Minibinder variants against bacterial histidinol-phosphate aminotransferase

The target is a bacterial histidinol-phosphate aminotransferase.

Target sequence: MTRFRPAIDSLRAYAPGEQPPDGVDVVKLNTNENPYPPSPRALAALAAIDAESLRRYPQPLAGTFRRSAAEVLGVDPEWILVGNGSDDLLTMLFRAVTGAGRAVAYPAPTYVLYRTLAAIQGAPVLEAPFDEDYTLPVDALADSGAALTIVANPNSPSGTAATTEQLARLADRAAGVVAVDEAYVAFADGSALDLVRGNDRVIVLRTLSKSHGLAGLRLGFGIAHPDLLSGLAKVKDSYNVDAVAAAVGAAAVRDVAYTRETVERIRRTRARLGRALADRGFRIWPSQANFVLARPADGDARRLYHGLRERGVLVRYFAEPGLADKLRITVGTEQETTRLLSALADLTP

Starting binder sequence: GESEEERKRREREEKQDSKELKNTMKFLKNANKKKKWRKQNLKIIELFLKEIKEKHKDSDNKELKRLLKEAQKKFKEAQKQYKKDKANGDIDDD

A model of the two together, with the target as the first chain:
């Protein structure tokens, strides 16, 4: 008997974006990290963590964070389930909802974790292809028969967003649970949050990784009808959110003014980056995220990736069909964007 | 006989498996249109249908038995279509 289930033997391990060596001066624009530090109030909360908080088990539902997030969003705390990053919520969804007779559907290309989680669960998969403009394929998703439909909105790697009307049509017609993965929603013009009130099969997923500069904290949450969350709670780890994350995250979400300021800086820099790339002959997809998907005029994204890397600028390149002629470029600071654009000028006439 | 708790559990399982058979048939209808994942999906569904058949081999639930037969028929049609599309180069499998 082999050590692993056949589904695991056929999996490839997740390949995160390149991590540069410590101490190397690199403009890192490949993993969609927020270029600004976390809120000063979050950092103060981190410094205030006491020994008693560390030696005790945390609140099982991360109540301190849960209530703070609920207050900021204007929802009842019972409609929030907290996770060790939003990937924890995805894991709970796949474990609770999917299996051999309970398929998963999502548009593609999208966040690569969805296919991995489906494979781990042994669930059948329908990947509904986007068109050239990355328009949400509502009919293919809604008619799939899937037990779980996941839509990243805004989508990675395209940065594009579906309308609330498109998401509502999907949620009304889909037979199963619909998850809207809003990891990048802070940078968008709107959200799907209101769909949760009208549909007890809809869950919205959020994270502090991008909007709050807390990728290293591993804190996210789902917003849904309490009946849906109760099913997910059965498959979550007992103490999935540590006391430090709960306290720091609570301070971070309450600092709305700081979050708004840094998000607005990123949105302004996103606009500059998009214009500059378009002026250099790149095709740009409209972004509602903290990154831009861009195709160089000659389609040779691989050469640009390597040339930028040689010049100390990391962007994301995908060697997959449909993406191999494109780069995903994280929106950094104005200075980081200037360094990127300077390096690109050397590589493109 | 069957206790009340055993009957309630059996009826829940039959109801849930009937729903899963219906959704599997809907999935097969749409998944056959796609270039990717068809081989892996068909393998998963084949094993699922065998498992449902064995689990309920002694069931007297006529609707469940009907749904299972229909799902097996649609699976065979999907498998045949997969082989045809693969021969025409219309598959993006590994």
């Amino acid at each position: 008997m082999t050590r692993f289930r056949p589904a695991i033997d056929s999996l490839r391990a997740y390949a995160p974006g390149e991590q540069p060596p410590d101490g190397v001066d690199v403009v890192k624009l490949n993993t969609n990290e927020n270029p600004y530090p976390p809120s000063p109030r979050a950092l103060a909360a981190l410094a205030a963590i006491d020994a008693e908080s560390l030696r005790r088990y945390p609140q099982p539902l991360a109540g301190t964070f849960r209530r703070s997030a609920a207050e900021v969003l204007g929802v009842d705390p019972e409609w929030i389930l907290v996770g060790n990053g939003s990937d924890d919520l995805l894991t709970m969804l796949f474990r609770a909802v999917t299996g051999a007779g309970r398929a998963v559907a999502y548009p593609a290309p999208t966040y690569v974790l969805y296919r991995t989680l489906a494979a781990i669960q042994g669930a059948p998969v329908l990947e509904a292809p986007f068109d050239e403009d990355y328009t949400l394929p509502v009919d293919a998703l809604a008619d799939s028969g899937a037990a779980l439909t996941i839509v990243a909105n805004p989508n990675s790697p395209s940065g594009t967003a579906a309308t609330t009307e498109q998401l509502a049509r999907l949620a009304d017609r889909a037979a199963g649970v619909v998850a809207v993965d809003e990891a990048y929603v802070a940078f968008a013009d709107g959200s799907a949050l209101d769909l949760v009130r009208g549909n007890d099969r809809v869950i919205v997923l959020r994270t502090l990784s991008k909007s709050h500069g807390l990728a290293g904290l591993r804190l996210g949450f789902g917003i849904a009808h309490p009946d849906l969350l109760s099913g997910l709670a059965k498959v979550k780890d007992s103490y999935n959110v540590d006391a430090v994350a709960a306290a720091v995250g609570a301070a971070a979400v309450r600092d709305v003014a700081y979050t708004r300021e840094t998000v607005e800086r990123i949105r302004r820099t996103r606009a500059r980056l998009g214009r500059a790339l378009a002026d250099r002959g790149f095709r740009i997809w409209p972004s509602q995220a903290n990154f831009v998907l861009a195709r160089p005029a000659d389609g040779d994204a691989r050469r640009l990736y390597h040339g930028l890397r040689e010049r100390g600028v990391l962007v994301r390149y995908f060697a997959e069909p449909g993406l191999a002629d494109k780069l995903r470029i994280t929106v950094g600071t104005e200075q980081e964007t200037t360094r990127l654009l300077s390096a690109l000028a050397d590589l493109t006439p | 006989g069957e206790s009340e708790e055993e009957r309630k559990r059996r009826e829940r399982e039959e109801k849930q498996d009937s729903k899963e058979l219906k959704n599997t048939m809907k999935f097969l209808k749409n998944a056959n249109k796609k270039k990717k994942w068809r081989k892996q999906n068909l393998k998963i569904i084949e094993l699922f249908l065998k498992e449902i058949k064995e689990k309920h081999k002694d069931s007297d639930n006529k609707e469940l038995k009907r749904l299972l037969k229909e799902a097996q028929k649609k699976f065979k049609e999907a498998q045949k279509q997969y082989k045809k599309d693969k021969a025409n180069g219309d598959i993006d499998d590994d």

All structures and binding effects here are computed, and would need experiments to confirm them.

1. The first step is E20D, in the binder's first helix, where Glu20 rests against target Gly101 and Arg102 and forms a salt bridge with the arginine. Computed binding goes up sharply, and this variant becomes the incumbent, the design on which further replacements are made. Asp20 keeps the salt bridge but gives up the packing. The shorter side chain may hold the charge pair with less loss of flexibility, though the contacts alone don't explain so large a gain.

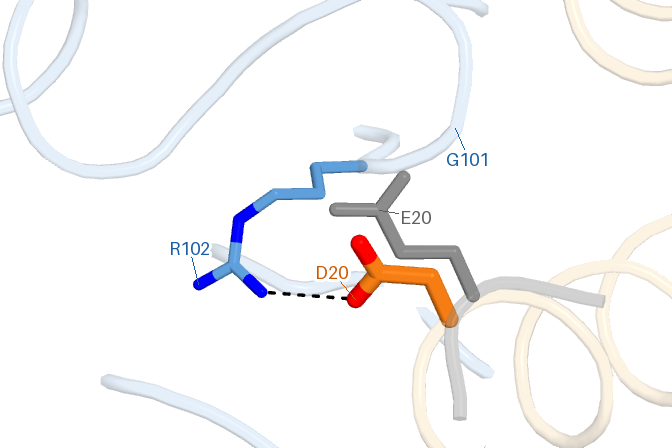
E20D beside target Gly101 and Arg102, with the old side chain gray, the new one orange and target residues blue. Dashes in these pictures mark polar contacts in a single prediction; the text follows the consensus of the predictions, so the two can differ.

2. K26R and F48A come together. Binder Lys26, in the first helix, touches target Asp143 and Gly145, while Phe48, in the second, covers target Ala100 and Gly101. The predicted effect is strongly negative, and neither replacement is kept. No reliable bound structure emerges. Removing a large ring from the target loop is a plausible cause, but this step cannot separate the two changes.

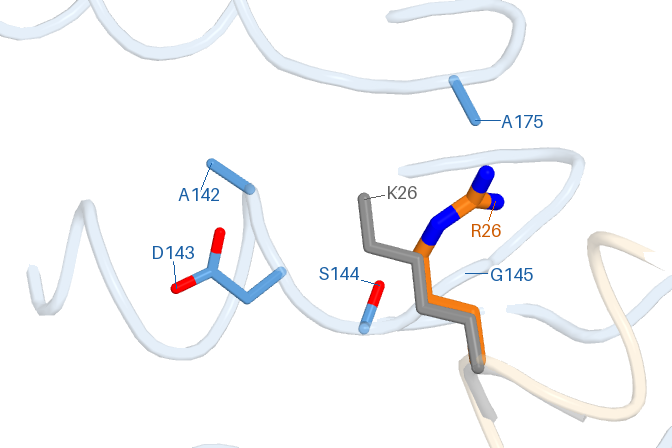
K26R laid onto the earlier design's pose, with target Ala142, Asp143, Ser144, Gly145 and Ala175.

3. Next are W37E and N41L. Trp37, in a binder loop, lies against target Arg115, Val125 and Glu127. Asn41, in the binder's second helix, touches target Pro124 and hydrogen-bonds to the Val125 backbone. The pair is expected to reduce affinity greatly, so the incumbent stands. The variant cannot be placed on the target with confidence. Leucine's side chain cannot make the hydrogen bond, and glutamate would bring a negative charge near target Glu127, so either could contribute.

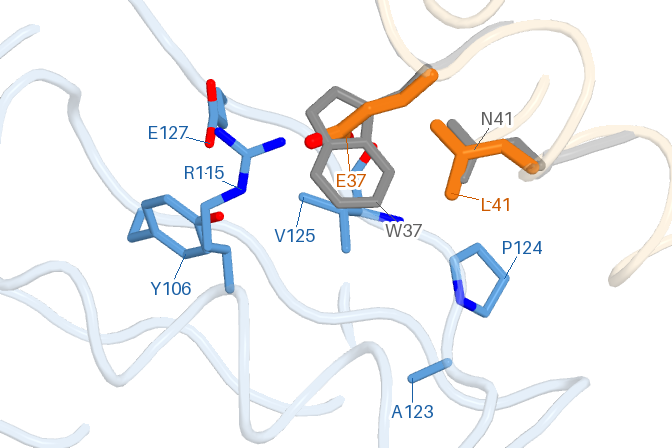
W37E and N41L overlaid on the earlier pose, among target residues including Arg115, Pro124, Val125 and Glu127.

4. N23S and F27W both alter the binder's first helix. Asn23 only grazes target Gly145 and Ala175, whereas Phe27 sits on a hydrophobic patch made of target Ala103, Pro124, Val125 and Leu126. The combination is predicted to be highly deleterious and is dropped. With no dependable model of the complex, one can only suggest that tryptophan is too bulky for the space phenylalanine fills. The serine may also matter.

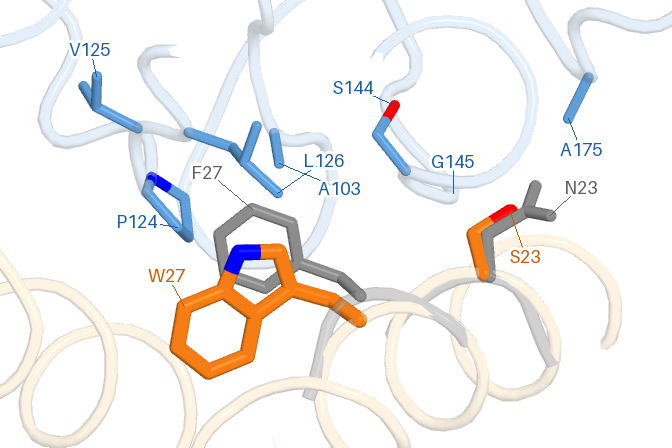
F27W and N23S on the earlier pose, with nearby target residues including Ala103, Pro124, Leu126 and Gly145.

5. D94E lengthens the binder's C-terminal residue, which forms a salt bridge with target Arg115. The replacement is predicted to be about neutral, and the incumbent keeps Asp94. Glu94 makes no lasting contact with the target. The lost bridge was probably worth little, as is common for an exposed charge pair at a mobile chain end.

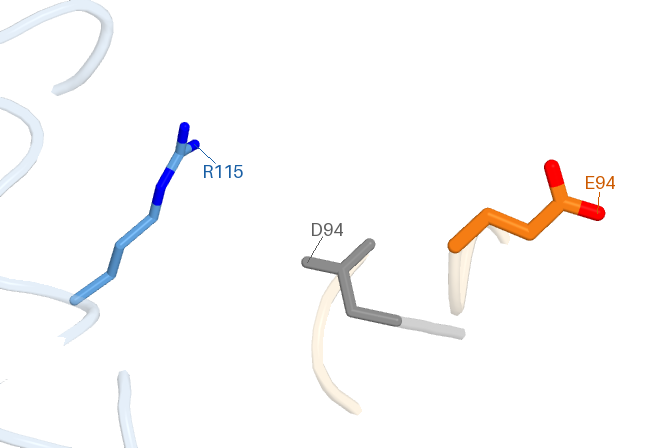
D94E with target Arg115.

6. This step combines W37N and F48G. Binder Trp37 contacts target Arg115, Val125 and Glu127, and binder Phe48 lies over target Ala100 and Gly101. Computed binding goes down steeply, leaving the incumbent in place. The bound arrangement is too uncertain to read contacts from. Two aromatic surfaces disappear at once, and glycine may also destabilize the second helix, so the loss cannot be assigned to one position.

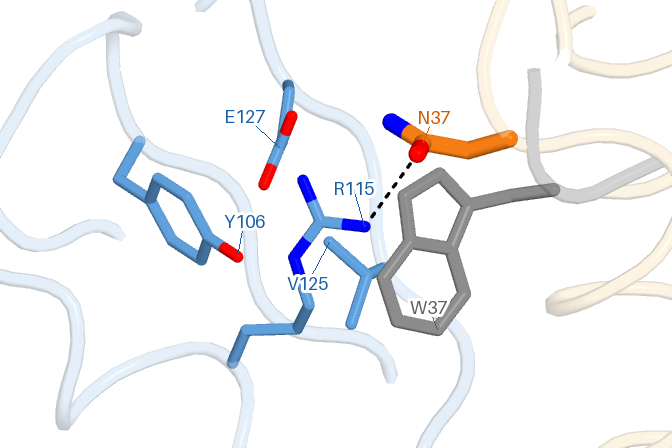
W37N with target Tyr106, Arg115, Val125 and Glu127.

7. F48M is tried alone, exchanging the ring that meets target Ala100 and Gly101 for a flexible hydrophobic chain. It is expected to reduce affinity by a wide margin and is not carried forward. No trustworthy pose is found, but here the effect belongs to a single replacement. Hydrophobicity alone seems insufficient: alanine and glycine leave the target's backbone accessible, and a flat, rigid ring probably covers it better.

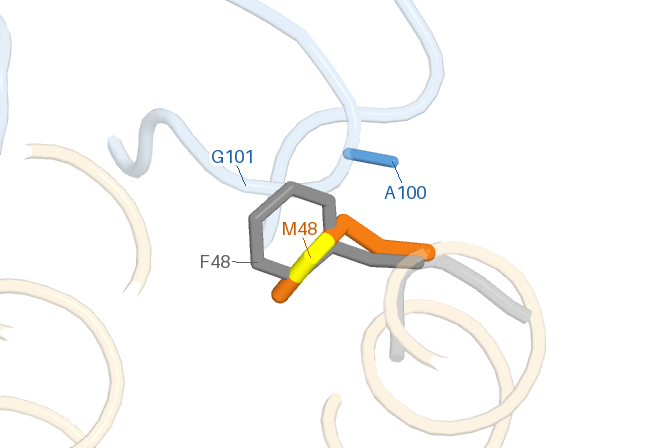
F48M beside target Ala100 and Gly101.

8. N23D is paired with F27L. Binder Asn23 lightly brushes target Gly145 and Ala175, and binder Phe27 presses on target Ala103 and the stretch from Pro124 to Leu126. The predicted effect is large and negative, so both original residues stay. The complex has no well-defined structure. Leucine may fill the patch poorly, which together with step 4 would suggest a preference for phenylalanine's shape. Both steps also change position 23, however, and the new charge here could carry its own cost.

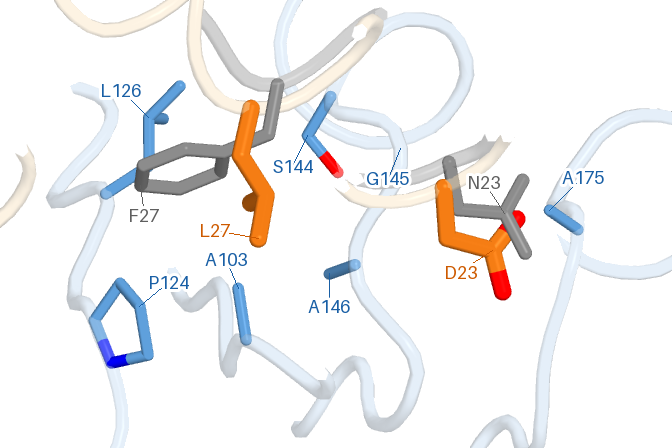
F27L and N23D superimposed on the earlier pose, near target residues including Ala103, Pro124, Leu126 and Gly145.

9. L47K and F48Y change neighbors in the binder's second helix. Leu47 has no persistent target contact, while Phe48 rests on target Ala100 and Gly101. Together they are expected to enhance affinity greatly, and both enter the incumbent. Tyr48 covers the same two residues, and Lys47 likewise stays off the target. Elsewhere, binder Asn30 and Asn32 gain contact with target Leu126, Asn32 hydrogen-bonds to the target's Val125 backbone, and binder Ile44 loses target Gly122. Tyrosine preserves the ring while adding a hydroxyl, and lysine may suit an exposed position better than leucine. Either could lie behind the shift in contacts.

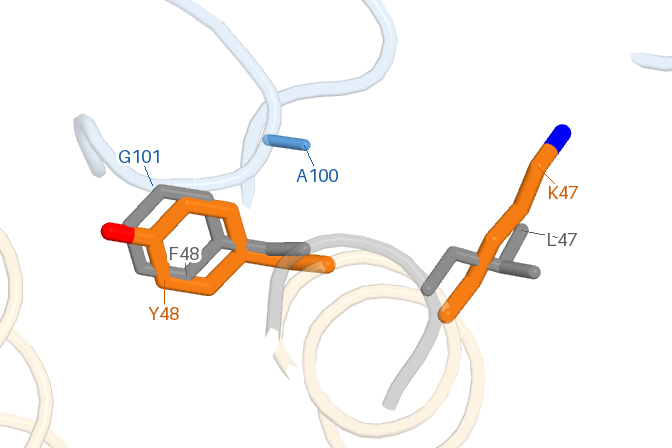
F48Y and L47K with target Ala100 and Gly101.

10. N32H and I45T follow. In the incumbent, Asn32 of the first helix touches target Leu126 and hydrogen-bonds to the backbone of Val125 and Glu127, while Ile45 of the second helix leans on target Pro124. Computed binding goes down, and the pair is set aside. His32 has no stable contact, and Thr45 only skims Pro124. Binder Asn30 also loses target Leu126, although Ile44 regains target Gly122. The lost hydrogen bonds and the thinner packing on the proline are both likely costs.

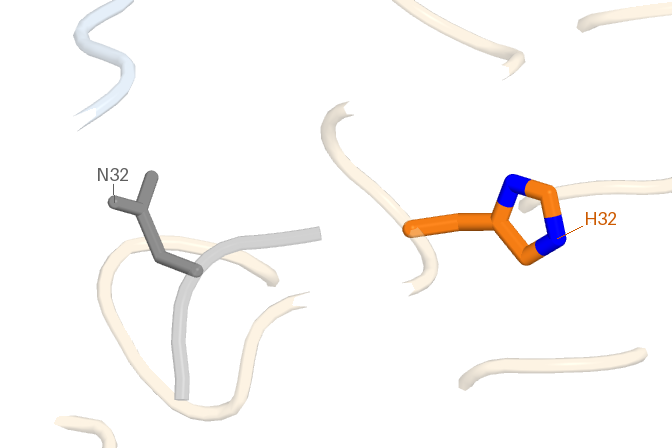
N32H with the old binder laid onto the new pose, and no target residue near enough to be drawn.

11. K26R is now combined with K34Y. Binder Lys26 touches target Asp143 and Gly145. Lys34, in the binder loop, met target Pro129 in the starting design but has no steady partner in the incumbent. The pair is predicted to be beneficial, and both replacements are carried forward. Arg26 spans target Asp143, Ser144 and Gly145, and Tyr34 lies against target Leu126 and Pro129. Binder Asn30 trades packing on target Leu126 for Asp143, Ile44 regains target Gly122, and Asn32 loses its contact with target Leu126 and its bond to Val125. Added nonpolar contact at 34 and broader coverage at 26 could each help. Arginine's acceptance here also points toward F48A as the main problem in step 2.

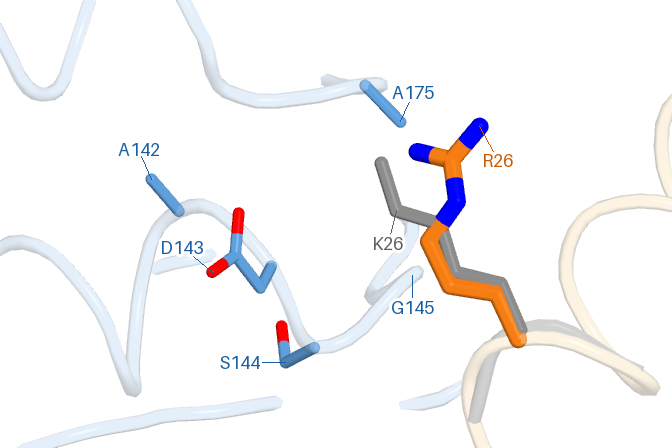
K26R with target Ala142, Asp143, Ser144, Gly145 and Ala175.

12. K36H and N41H introduce two histidines. Lys36, in the binder loop, scarcely reaches target Glu127, while binder Asn41 touches target Pro124 and bonds to the Val125 backbone. Computed binding falls heavily, and the incumbent is unchanged. No convincing bound model results. As in step 3, a large loss accompanies removal of Asn41, suggesting that its small amide fits the target backbone closely, although neither step changes it alone.

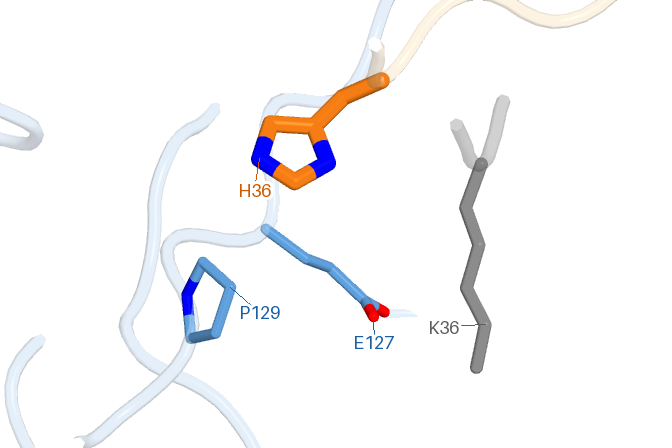
K36H placed on the earlier design's pose, with target Glu127 and Pro129.

13. Y34M and W37N replace two rings in the binder loop. Tyr34 contacts target Leu126 and Pro129, and Trp37 lies on target Arg115, Val125 and Glu127, with a hydrogen bond to the glutamate. Predicted affinity is roughly unchanged, and the incumbent is retained. Met34 keeps both of tyrosine's partners, while Asn37 touches only Val125. Binder Asn30 picks up target Ser144, and binder Lys36 comes close to the similarly charged target Arg115. Trp37 thus appears dispensable in this background, despite its broad contacts. That hints that F48G drove the loss in step 6, though the surrounding sequence has since changed.

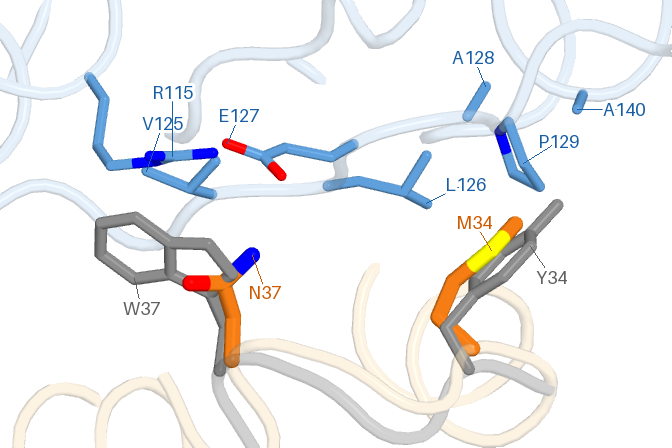
Y34M and W37N among target residues including Arg115, Val125, Leu126, Glu127 and Pro129.

14. Y34F comes with Y48L. Binder Tyr34 sits against target Leu126 and Pro129, and binder Tyr48 against target Ala100 and Gly101. This variant is predicted to be strongly deleterious and is not adopted. Phe34 retains both contacts, but Leu48 reaches only Ala100, and binder Arg26 loses its packing on target Asp143. Position 48 is the likelier cause, since losing the ring was also costly when tested alone in step 7.

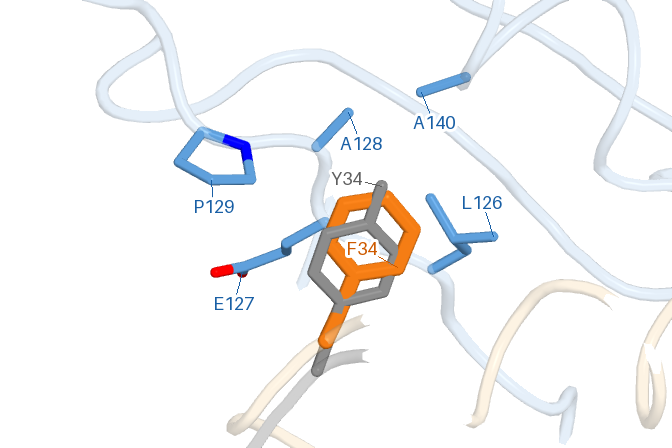
Y34F with target Leu126, Glu127, Ala128, Pro129 and Ala140.

The best design of the series is the incumbent from step 11, carrying E20D, K26R, K34Y, L47K and F48Y. Its computed binding is far better than that of the start, and its interface is modelled with confidence.

Final binder sequence: GESEEERKRREREEKQDSKDLKNTMRFLKNANKYKKWRKQNLKIIEKYLKEIKEKHKDSDNKELKRLLKEAQKKFKEAQKQYKKDKANGDIDDD

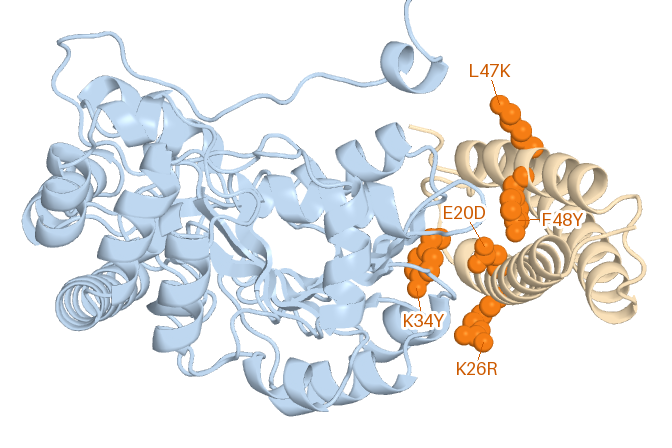
The final complex, with the target pale blue, the binder pale orange and side chains that differ from the start as orange spheres.

The predictions favor a binder that covers the target's Pro124 to Pro129 stretch and the loops beside it. The clearest preference is for an aromatic ring at binder position 48, over target Ala100 and Gly101, with tyrosine in the best design. They also favor Phe27 on the hydrophobic patch around target Pro124 and Asn41 bonded to the target's Val125 backbone, though that evidence comes from paired replacements. Binder Ile44 and Ile45 add nonpolar packing on the same proline.

Around this center, the models prefer aspartate to glutamate at binder position 20, opposite target Arg102. Arg26, along target Asp143 to Gly145, is favored together with Tyr34 on target Leu126 and Pro129, where methionine makes similar contacts. Binder Trp37 and the terminal salt bridge from Asp94 look more negotiable. The changes to avoid, by these predictions, are a nonaromatic residue at 48 and, less certainly, resizing Phe27, replacing Asn41, or combining histidine at 32 with threonine at 45.